# Reading side-chain changes in a nanobody against a DUF1330 protein

The target is a DUF1330 domain-containing protein from Paenibacillus. The site considered here combines a loop with nearby helical surfaces, and the binder is a 118-residue nanobody.

Target sequence: MSAYVIFIREHSHDPEELRIYSQKAPGGLAGHPVTPLAVYGTHEVIEGPAIEGAAILEFPSIEAAKVWYYSPAYQDAVQHRLRGGTYRGIIVEGVSAAASE

Starting nanobody: QVQLQESGGGLVQAGGSLRLSCTTSGFTFSKYDLSWFRQAPGEEREFVGRIYSDDGSTRYADSVKGRFTISRDNAKNTFYLQMNSLKTEDTAVYYCAAASLKRPRIYWGQGTQVTVSS

Backbone model:
């Protein structure tokens, strides 16, 4: 089953830390089976509190998403994201592709 | 329960100095990044400076470099902002903040007013 990593940026606090994250984070994706589906593009809040934006990354499985997230390269980068802003992050399993056959 | 409380704000003449204190409780002081932010009326909250928990290094906003210094007293669970050569544009509510690398949460103080008169 596909899995989706969803990050919601609620508040930015420190733009310089977020800039460092943006420089490091692409290197953390190298060698992982990731497909970026949304990366802080135009959004509209249809319910709930305001947010600054969201990102959605697709992986072939929850385990592949975890391998990426907890990888040394991403963990080095993510500290800058967590210092720079307040986020919510989840990994969610997608629907079965077999149902479309 | 994580708590932060600022003190030491007030009115000061341009060119003067002021020291803010942030007394903390409810967390292991040495494991948190310790930061100061400020907000002037009608503006967004602005980063001022930070002591990083991982290596003890400091970083300052360009607008305050060379004038402001962050320090800490681990025995008192208190950290400070020494503000020298104050300018009228330093007028703001100053907030202390603490953040853990292990949790994506930042804890804020209530703020203390600093007013720099010409």

Nothing here was measured; all structures and outcomes are computed predictions. Residues are numbered sequentially along each chain, not by an antibody scheme.

In the starting model, the binder's R50 and R59 face an acidic patch of target D14, E16 and E17. Binder D33 and D54 form salt bridges with target R83, and binder Y52 lies between E17 and R83. The framework's F37, F47 and W108 cover the target loop at H13 and D14, while CDR3 meets H13, L82 and R83. Each mutant is made from the current lead, initially this design, and compared with it.

## 1. Y52N

Y52 in CDR2 hydrogen-bonds to target E17 and rests against both E17 and R83. The predicted effect of Y52N on binding is detrimental. The model cannot place the mutant reliably. Asparagine can still form hydrogen bonds, but probably lacks the reach and surface to span these two residues.

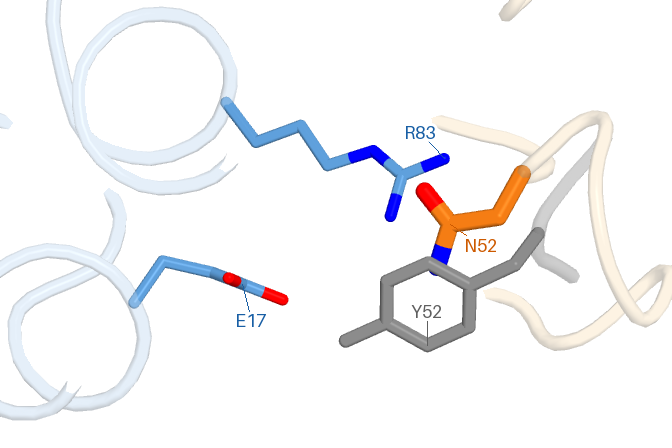
Y52N beside target E17 and R83, with the old side chain in gray, the new one in orange and target residues in blue. These views use one predicted model apiece and draw its polar contacts as dashes; some don't hold up in repeat predictions, and the text doesn't count them.

## 2. Y52F/L101S/I106V

Here Y52 loses its hydroxyl, and two CDR3 residues change: L101, which touches target R83, and I106, which touches target H13. Predicted affinity declines from that of the current lead. No dependable binding geometry emerges. Each mutation removes either a hydrogen-bonding group or nonpolar surface, so any of them could contribute.

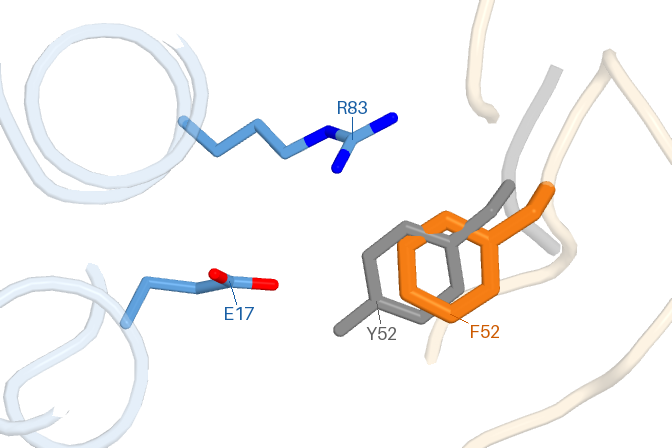
Y52F near target E17 and R83, with the mutant laid onto the earlier design's pose.

## 3. L101Y

This mutation alone replaces the CDR3 leucine lying against target R83. The sequence containing L101Y is predicted to bind more loosely. Its placement is uncertain, so contacts cannot explain why tyrosine fares worse. The starting design remains the current lead.

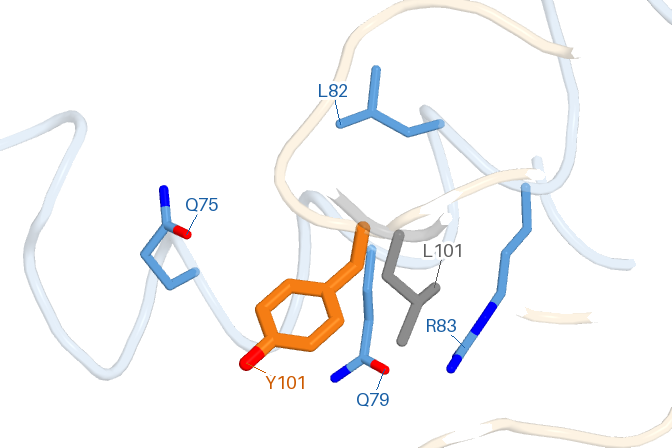
L101Y with target Q75, Q79, L82 and R83.

## 4. L101W/P104I/I106H

In CDR3, L101 contacts target R83, P104 contacts L82 and I106 contacts H13. According to the prediction, L101W/P104I/I106H makes the binder better at holding the target, and this mutant becomes the current lead.

W101 spreads across target V78, Q79, L82 and R83, whereas I104 only grazes L82 and H106 only grazes H13. The indole's broad coverage of the helix is a plausible source of the gain, though this mutant cannot separate the three changes.

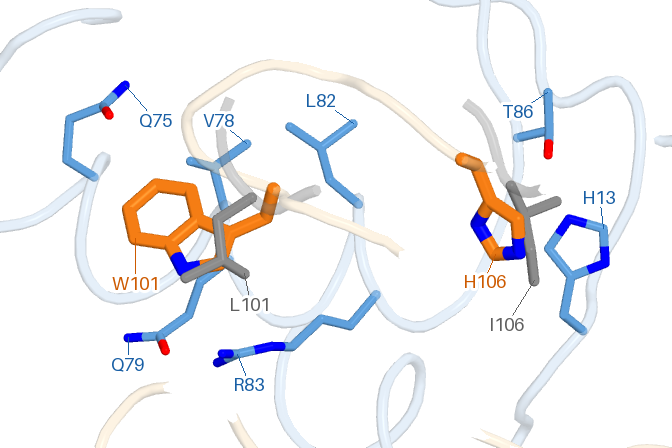
L101W and I106H with target residues including H13, V78, Q79, L82 and R83.

## 5. D54G

D54 in CDR2 forms a salt bridge with target R83. The computed effect of D54G on binding is strongly detrimental, and the model finds no convincing complex. Glycine removes the carboxylate and makes the backbone more flexible, so both charge pairing and loop shape may suffer.

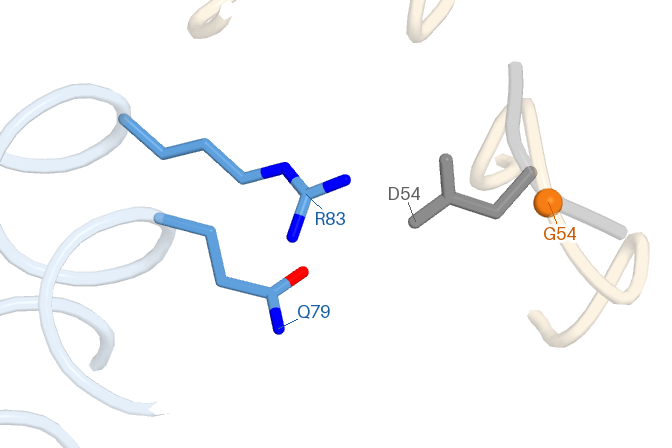
D54G near target Q79 and R83.

## 6. W101L

W101, which covers target V78, Q79, L82 and R83, returns to leucine while I104 and H106 stay. Modelled affinity falls below that of the current lead.

L101 reaches only Q79 and R83. Elsewhere, binder I104 settles against target L82, and binder H106 touches R83 and hydrogen-bonds to the L82 backbone, but these gains apparently do not compensate. In this background tryptophan itself helps, probably by covering more of the helix, and it is kept.

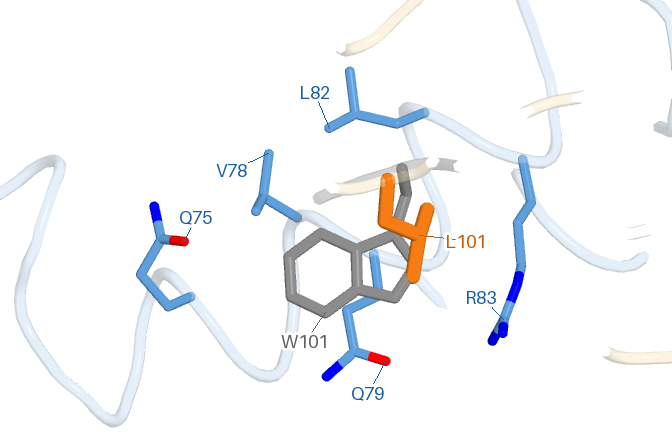
W101L with target Q75, V78, Q79, L82 and R83.

## 7. Y52F/S53T/W101R

In CDR2, Y52 spans target E17 and R83 and S53 just brushes R83, while W101 in CDR3 covers the helix around Q79. The sequence containing Y52F/S53T/W101R is expected to bind much more loosely. Its orientation is unresolved. Arginine at 101 could repel target R83, and phenylalanine cannot keep the hydrogen bond to E17, but neither cause is isolated.

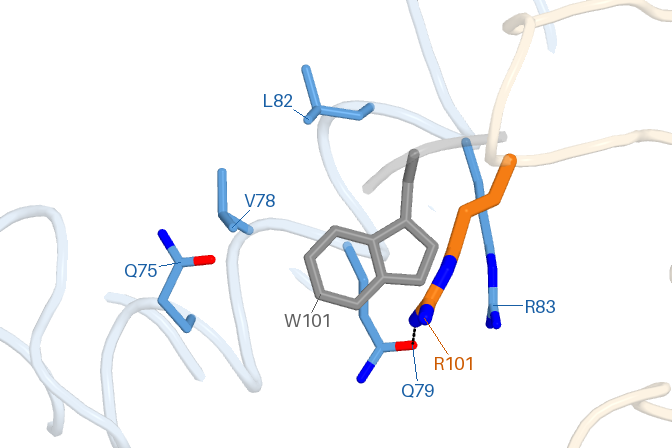
W101R with target Q75, V78, Q79, L82 and R83.

## 8. R50H/Y52D/W101K

R50 in CDR2 forms salt bridges with target D14 and E17, and changes here along with Y52 and W101, the aromatics beside target R83. According to the prediction, R50H/Y52D/W101K makes the binder far worse at holding the target.

No trustworthy pose results. All three changes look electrostatically costly: histidine is mostly neutral, aspartate brings negative charge toward E17, and lysine brings positive charge toward R83.

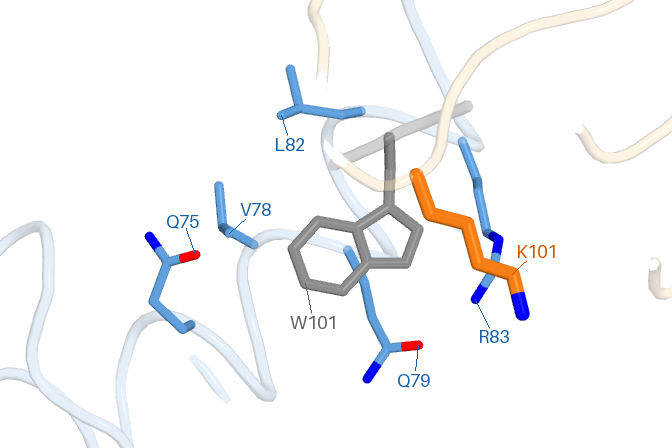
W101K near target V78, Q79, L82 and R83, with the mutant superimposed on the earlier design's pose.

## 9. R59Y

R59 in CDR2 makes a salt bridge with target D14 and lies against E16. The predicted effect of R59Y on binding is highly unfavorable. The model no longer settles on an interface. A neutral ring presumably cannot stand in for a positive charge at this acidic patch, even with binder R50 still present.

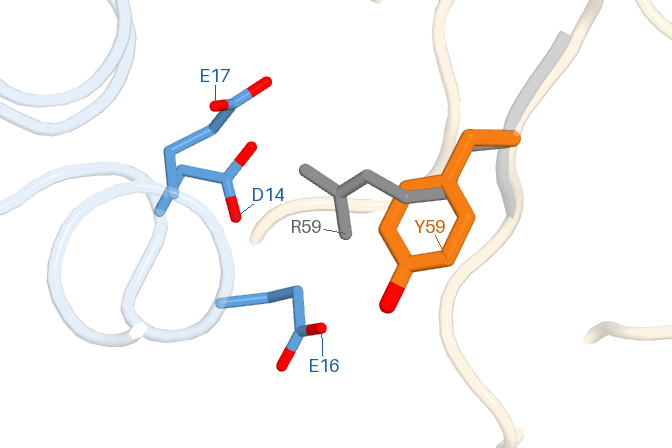
R59Y near target D14, E16 and E17, with the mutant laid onto the earlier design's pose.

## 10. A99F

A99 in CDR3 has no consistent contact with the target. With A99F, predicted affinity improves over the current lead, and the mutation is carried forward.

F99 lies against target L82 and R83. Binder I104 also engages L82, while binder H106 gains contact with R83 and a hydrogen bond to the L82 backbone. The ring probably fills space that alanine leaves empty and may help seat the rest of CDR3.

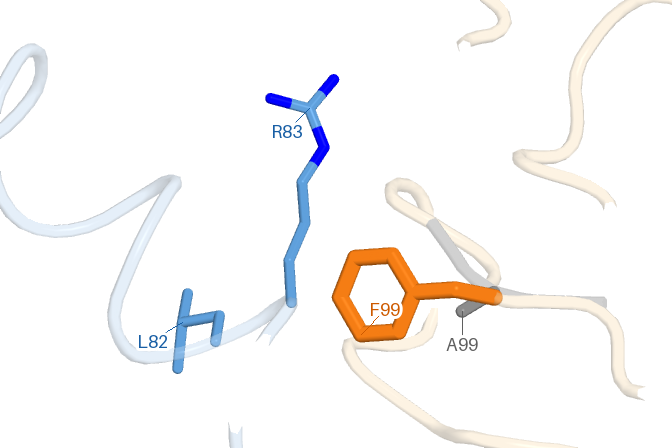
A99F beside target L82 and R83.

## 11. Y52R

In the current lead, Y52 still hydrogen-bonds to target E17 and leans on R83. The sequence containing Y52R is predicted to bind far more loosely, with no well-defined pose. Although arginine could in principle pair with E17, this position also borders the positive R83, which may be why a neutral ring suits it better.

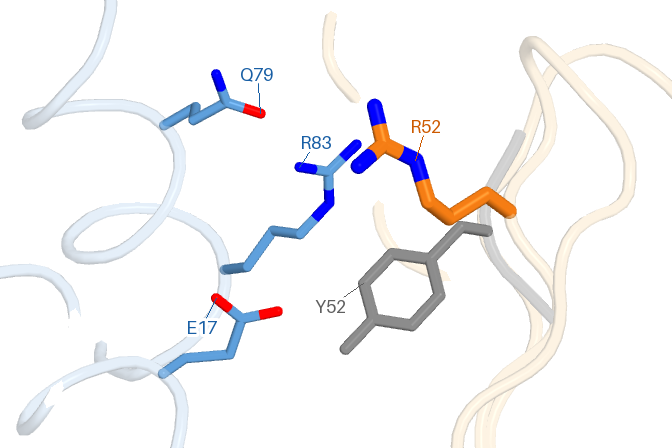
Y52R with target E17, Q79 and R83.

## 12. D33E/W101P/H106Q

D33 in CDR1 forms a salt bridge with target R83. Binder W101 covers Q79, L82 and R83, and binder H106 touches H13 and R83 while hydrogen-bonding to the L82 backbone. The prediction is that D33E/W101P/H106Q leaves the binder much worse at holding the target.

The new contacts cannot be read reliably. Glutamate keeps the charge but shifts it outward, and the other mutations remove aromatic rings; their separate costs are unknown.

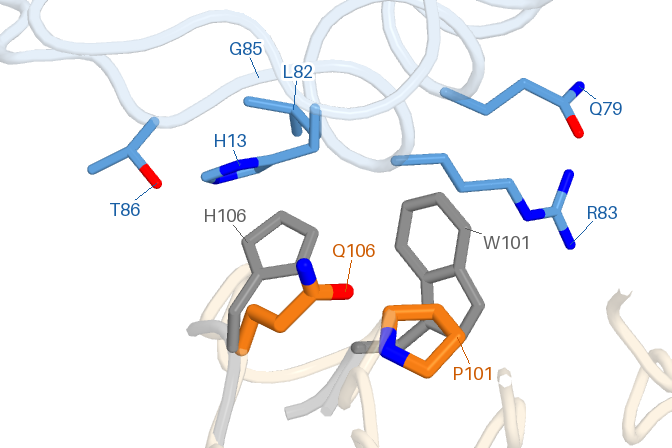
H106Q and W101P near target H13, Q79, L82, R83 and G85, with the mutant overlaid on the earlier design's pose.

## 13. W101L

W101, in contact with target Q79, L82 and R83, again becomes leucine, this time with F99 present. The predicted effect on binding is favorable, and the mutant becomes the current lead.

L101 touches Q79 and R83, and binder H106 adds a hydrogen bond to the backbone of target G85. The same mutation loses in mutant 6, and the backgrounds differ only at position 99. With F99 covering L82, tryptophan's bulk may be redundant, and a smaller neighbor may let the loop fit more closely.

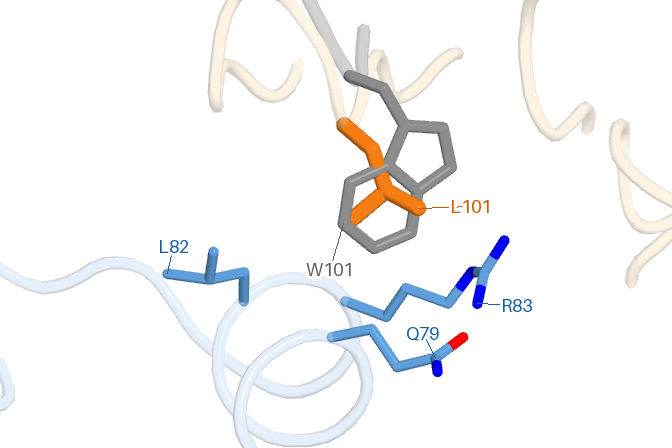
W101L beside target Q79, L82 and R83.

## 14. Y52N

Asparagine again replaces the tyrosine spanning target E17 and R83, now alongside the altered CDR3. Computed affinity drops far below that of the current lead. As in mutant 1, the complex is poorly defined, suggesting that the added CDR3 contacts cannot substitute for Y52.

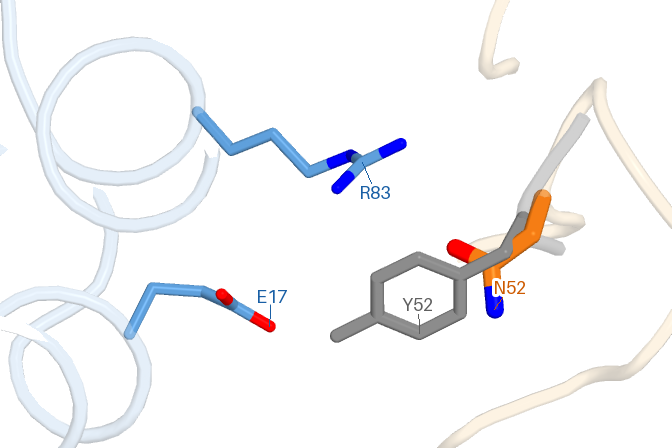
Y52N with target E17 and R83.

## 15. F99Q

F99 in CDR3 rests on target L82 and R83. The sequence containing F99Q is expected to bind much more loosely, and the model cannot position it with confidence. Since both alanine and glutamine fare worse than phenylalanine, this position seems to need nonpolar bulk, which suits the leucine and the hydrocarbon stem of the arginine.

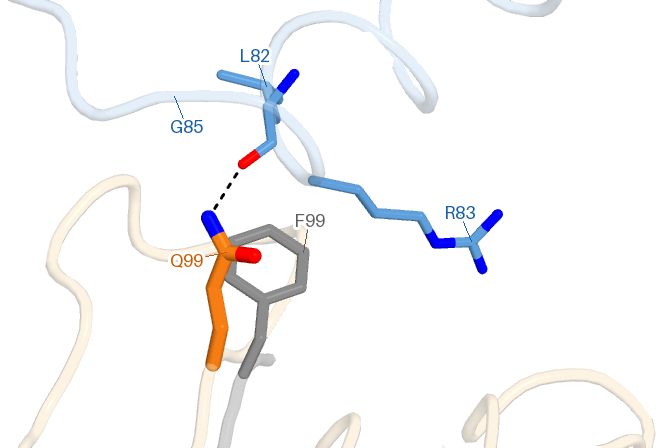
F99Q near target L82, R83 and G85.

## 16. L101P/I104R/H106Q

Binder L101 touches target Q79 and R83, and binder I104 touches L82. H106 contacts target H13 and R83 and hydrogen-bonds to the backbones of L82 and G85. According to the prediction, L101P/I104R/H106Q makes the binder worse at holding the target.

P101 makes a backbone hydrogen bond to Q79, and R104 lies against target Y69 and L82 and hydrogen-bonds to Q75. Binder F47 gains a backbone-to-backbone hydrogen bond with H13, and binder R59 a salt bridge with E17. However, Q106 only skims H13 and R83, and binder D54 loses its salt bridge to R83. The losses around R83 probably outweigh the new polar contacts.

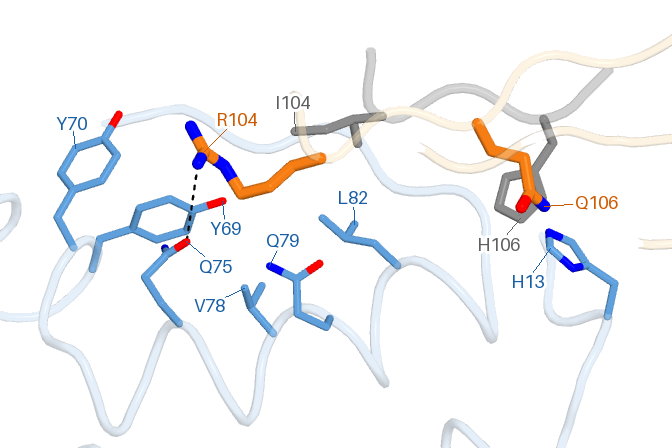
H106Q and I104R with target residues including H13, Y69, Q75 and L82.

## 17. H106V

Only H106 changes, the CDR3 residue linking target H13 with L82, R83 and G85. The modelled effect of H106V on binding is strongly detrimental. No reliable arrangement is found. Valine is shorter and its side chain cannot hydrogen-bond to the target backbone, a likely reason for the loss.

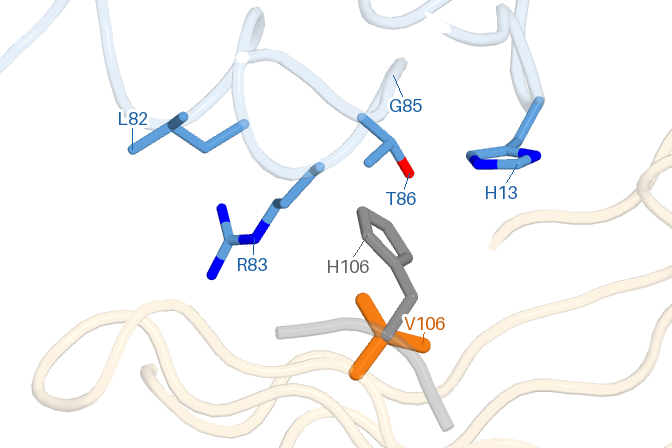
H106V with target H13, L82, R83, G85 and T86.

## 18. R50K/Y52N/L101V

Binder R50 pairs with target D14 and E17, Y52 spans E17 and R83, and L101 meets Q79 and R83. The sequence containing R50K/Y52N/L101V is predicted to bind far more loosely, and its pose is uncertain. Y52N alone is already very costly in this background, so the result says little about lysine at 50 or valine at 101.

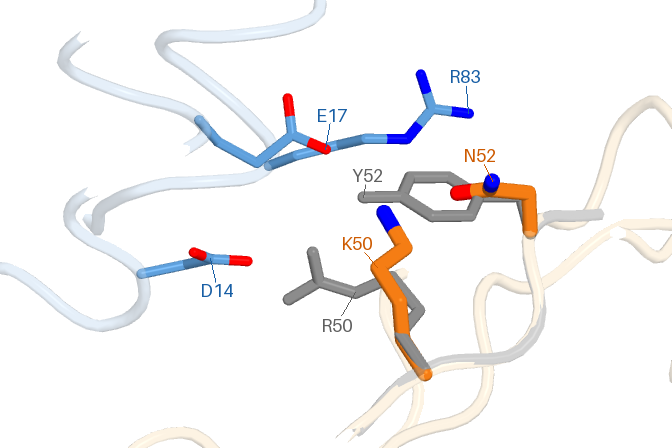
R50K and Y52N near target D14, E17 and R83, with the mutant placed onto the earlier design's pose.

## The best design and what the target favors

Mutant 13 ranks best overall. It differs from the start by A99F/P104I/I106H, with position 101 back at leucine. Its predicted binding is far better than that of the start, and its interface is modelled with confidence.

Final nanobody: QVQLQESGGGLVQAGGSLRLSCTTSGFTFSKYDLSWFRQAPGEEREFVGRIYSDDGSTRYADSVKGRFTISRDNAKNTFYLQMNSLKTEDTAVYYCAAFSLKRIRHYWGQGTQVTVSS

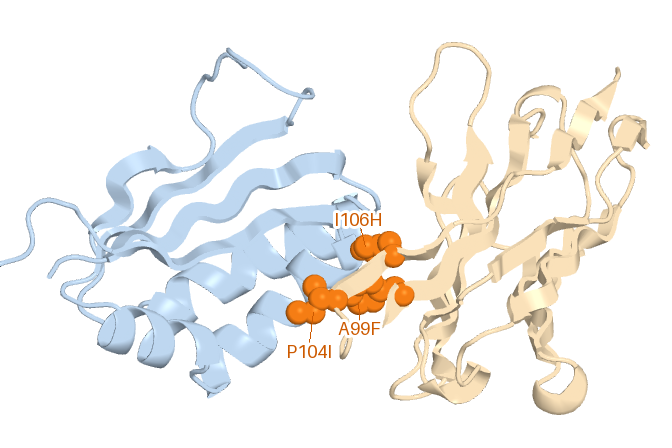
The whole final complex, with the target in pale blue, the binder in pale orange and the side chains that differ from the start as orange spheres.

The predictions favor a binder that matches both charged parts of the site: arginines at 50 and 59 for the acidic patch around target D14 and E17, and aspartates at 33 and 54 for target R83. Single mutations support D54 and R59, while the case for D33 and R50 rests on contacts and combined mutants. Between these patches, tyrosine is favored at 52, and every mutant replacing it ranks lower. Binder F37, F47 and W108 supply aromatic cover for target H13 and D14, though they are never varied.

In CDR3, the predictions favor a nonpolar ring at 99 against target L82 and R83, and histidine at 106 to reach the backbone of L82 and G85. Binder I104 adds contact with L82, but its own contribution is untested. Position 101 favors a hydrophobic side chain sized to its neighbor: tryptophan with A99, leucine with F99.

The models argue against removing the salt bridges, placing positive charge beside target R83, and giving up close contacts around that arginine for polar ones elsewhere.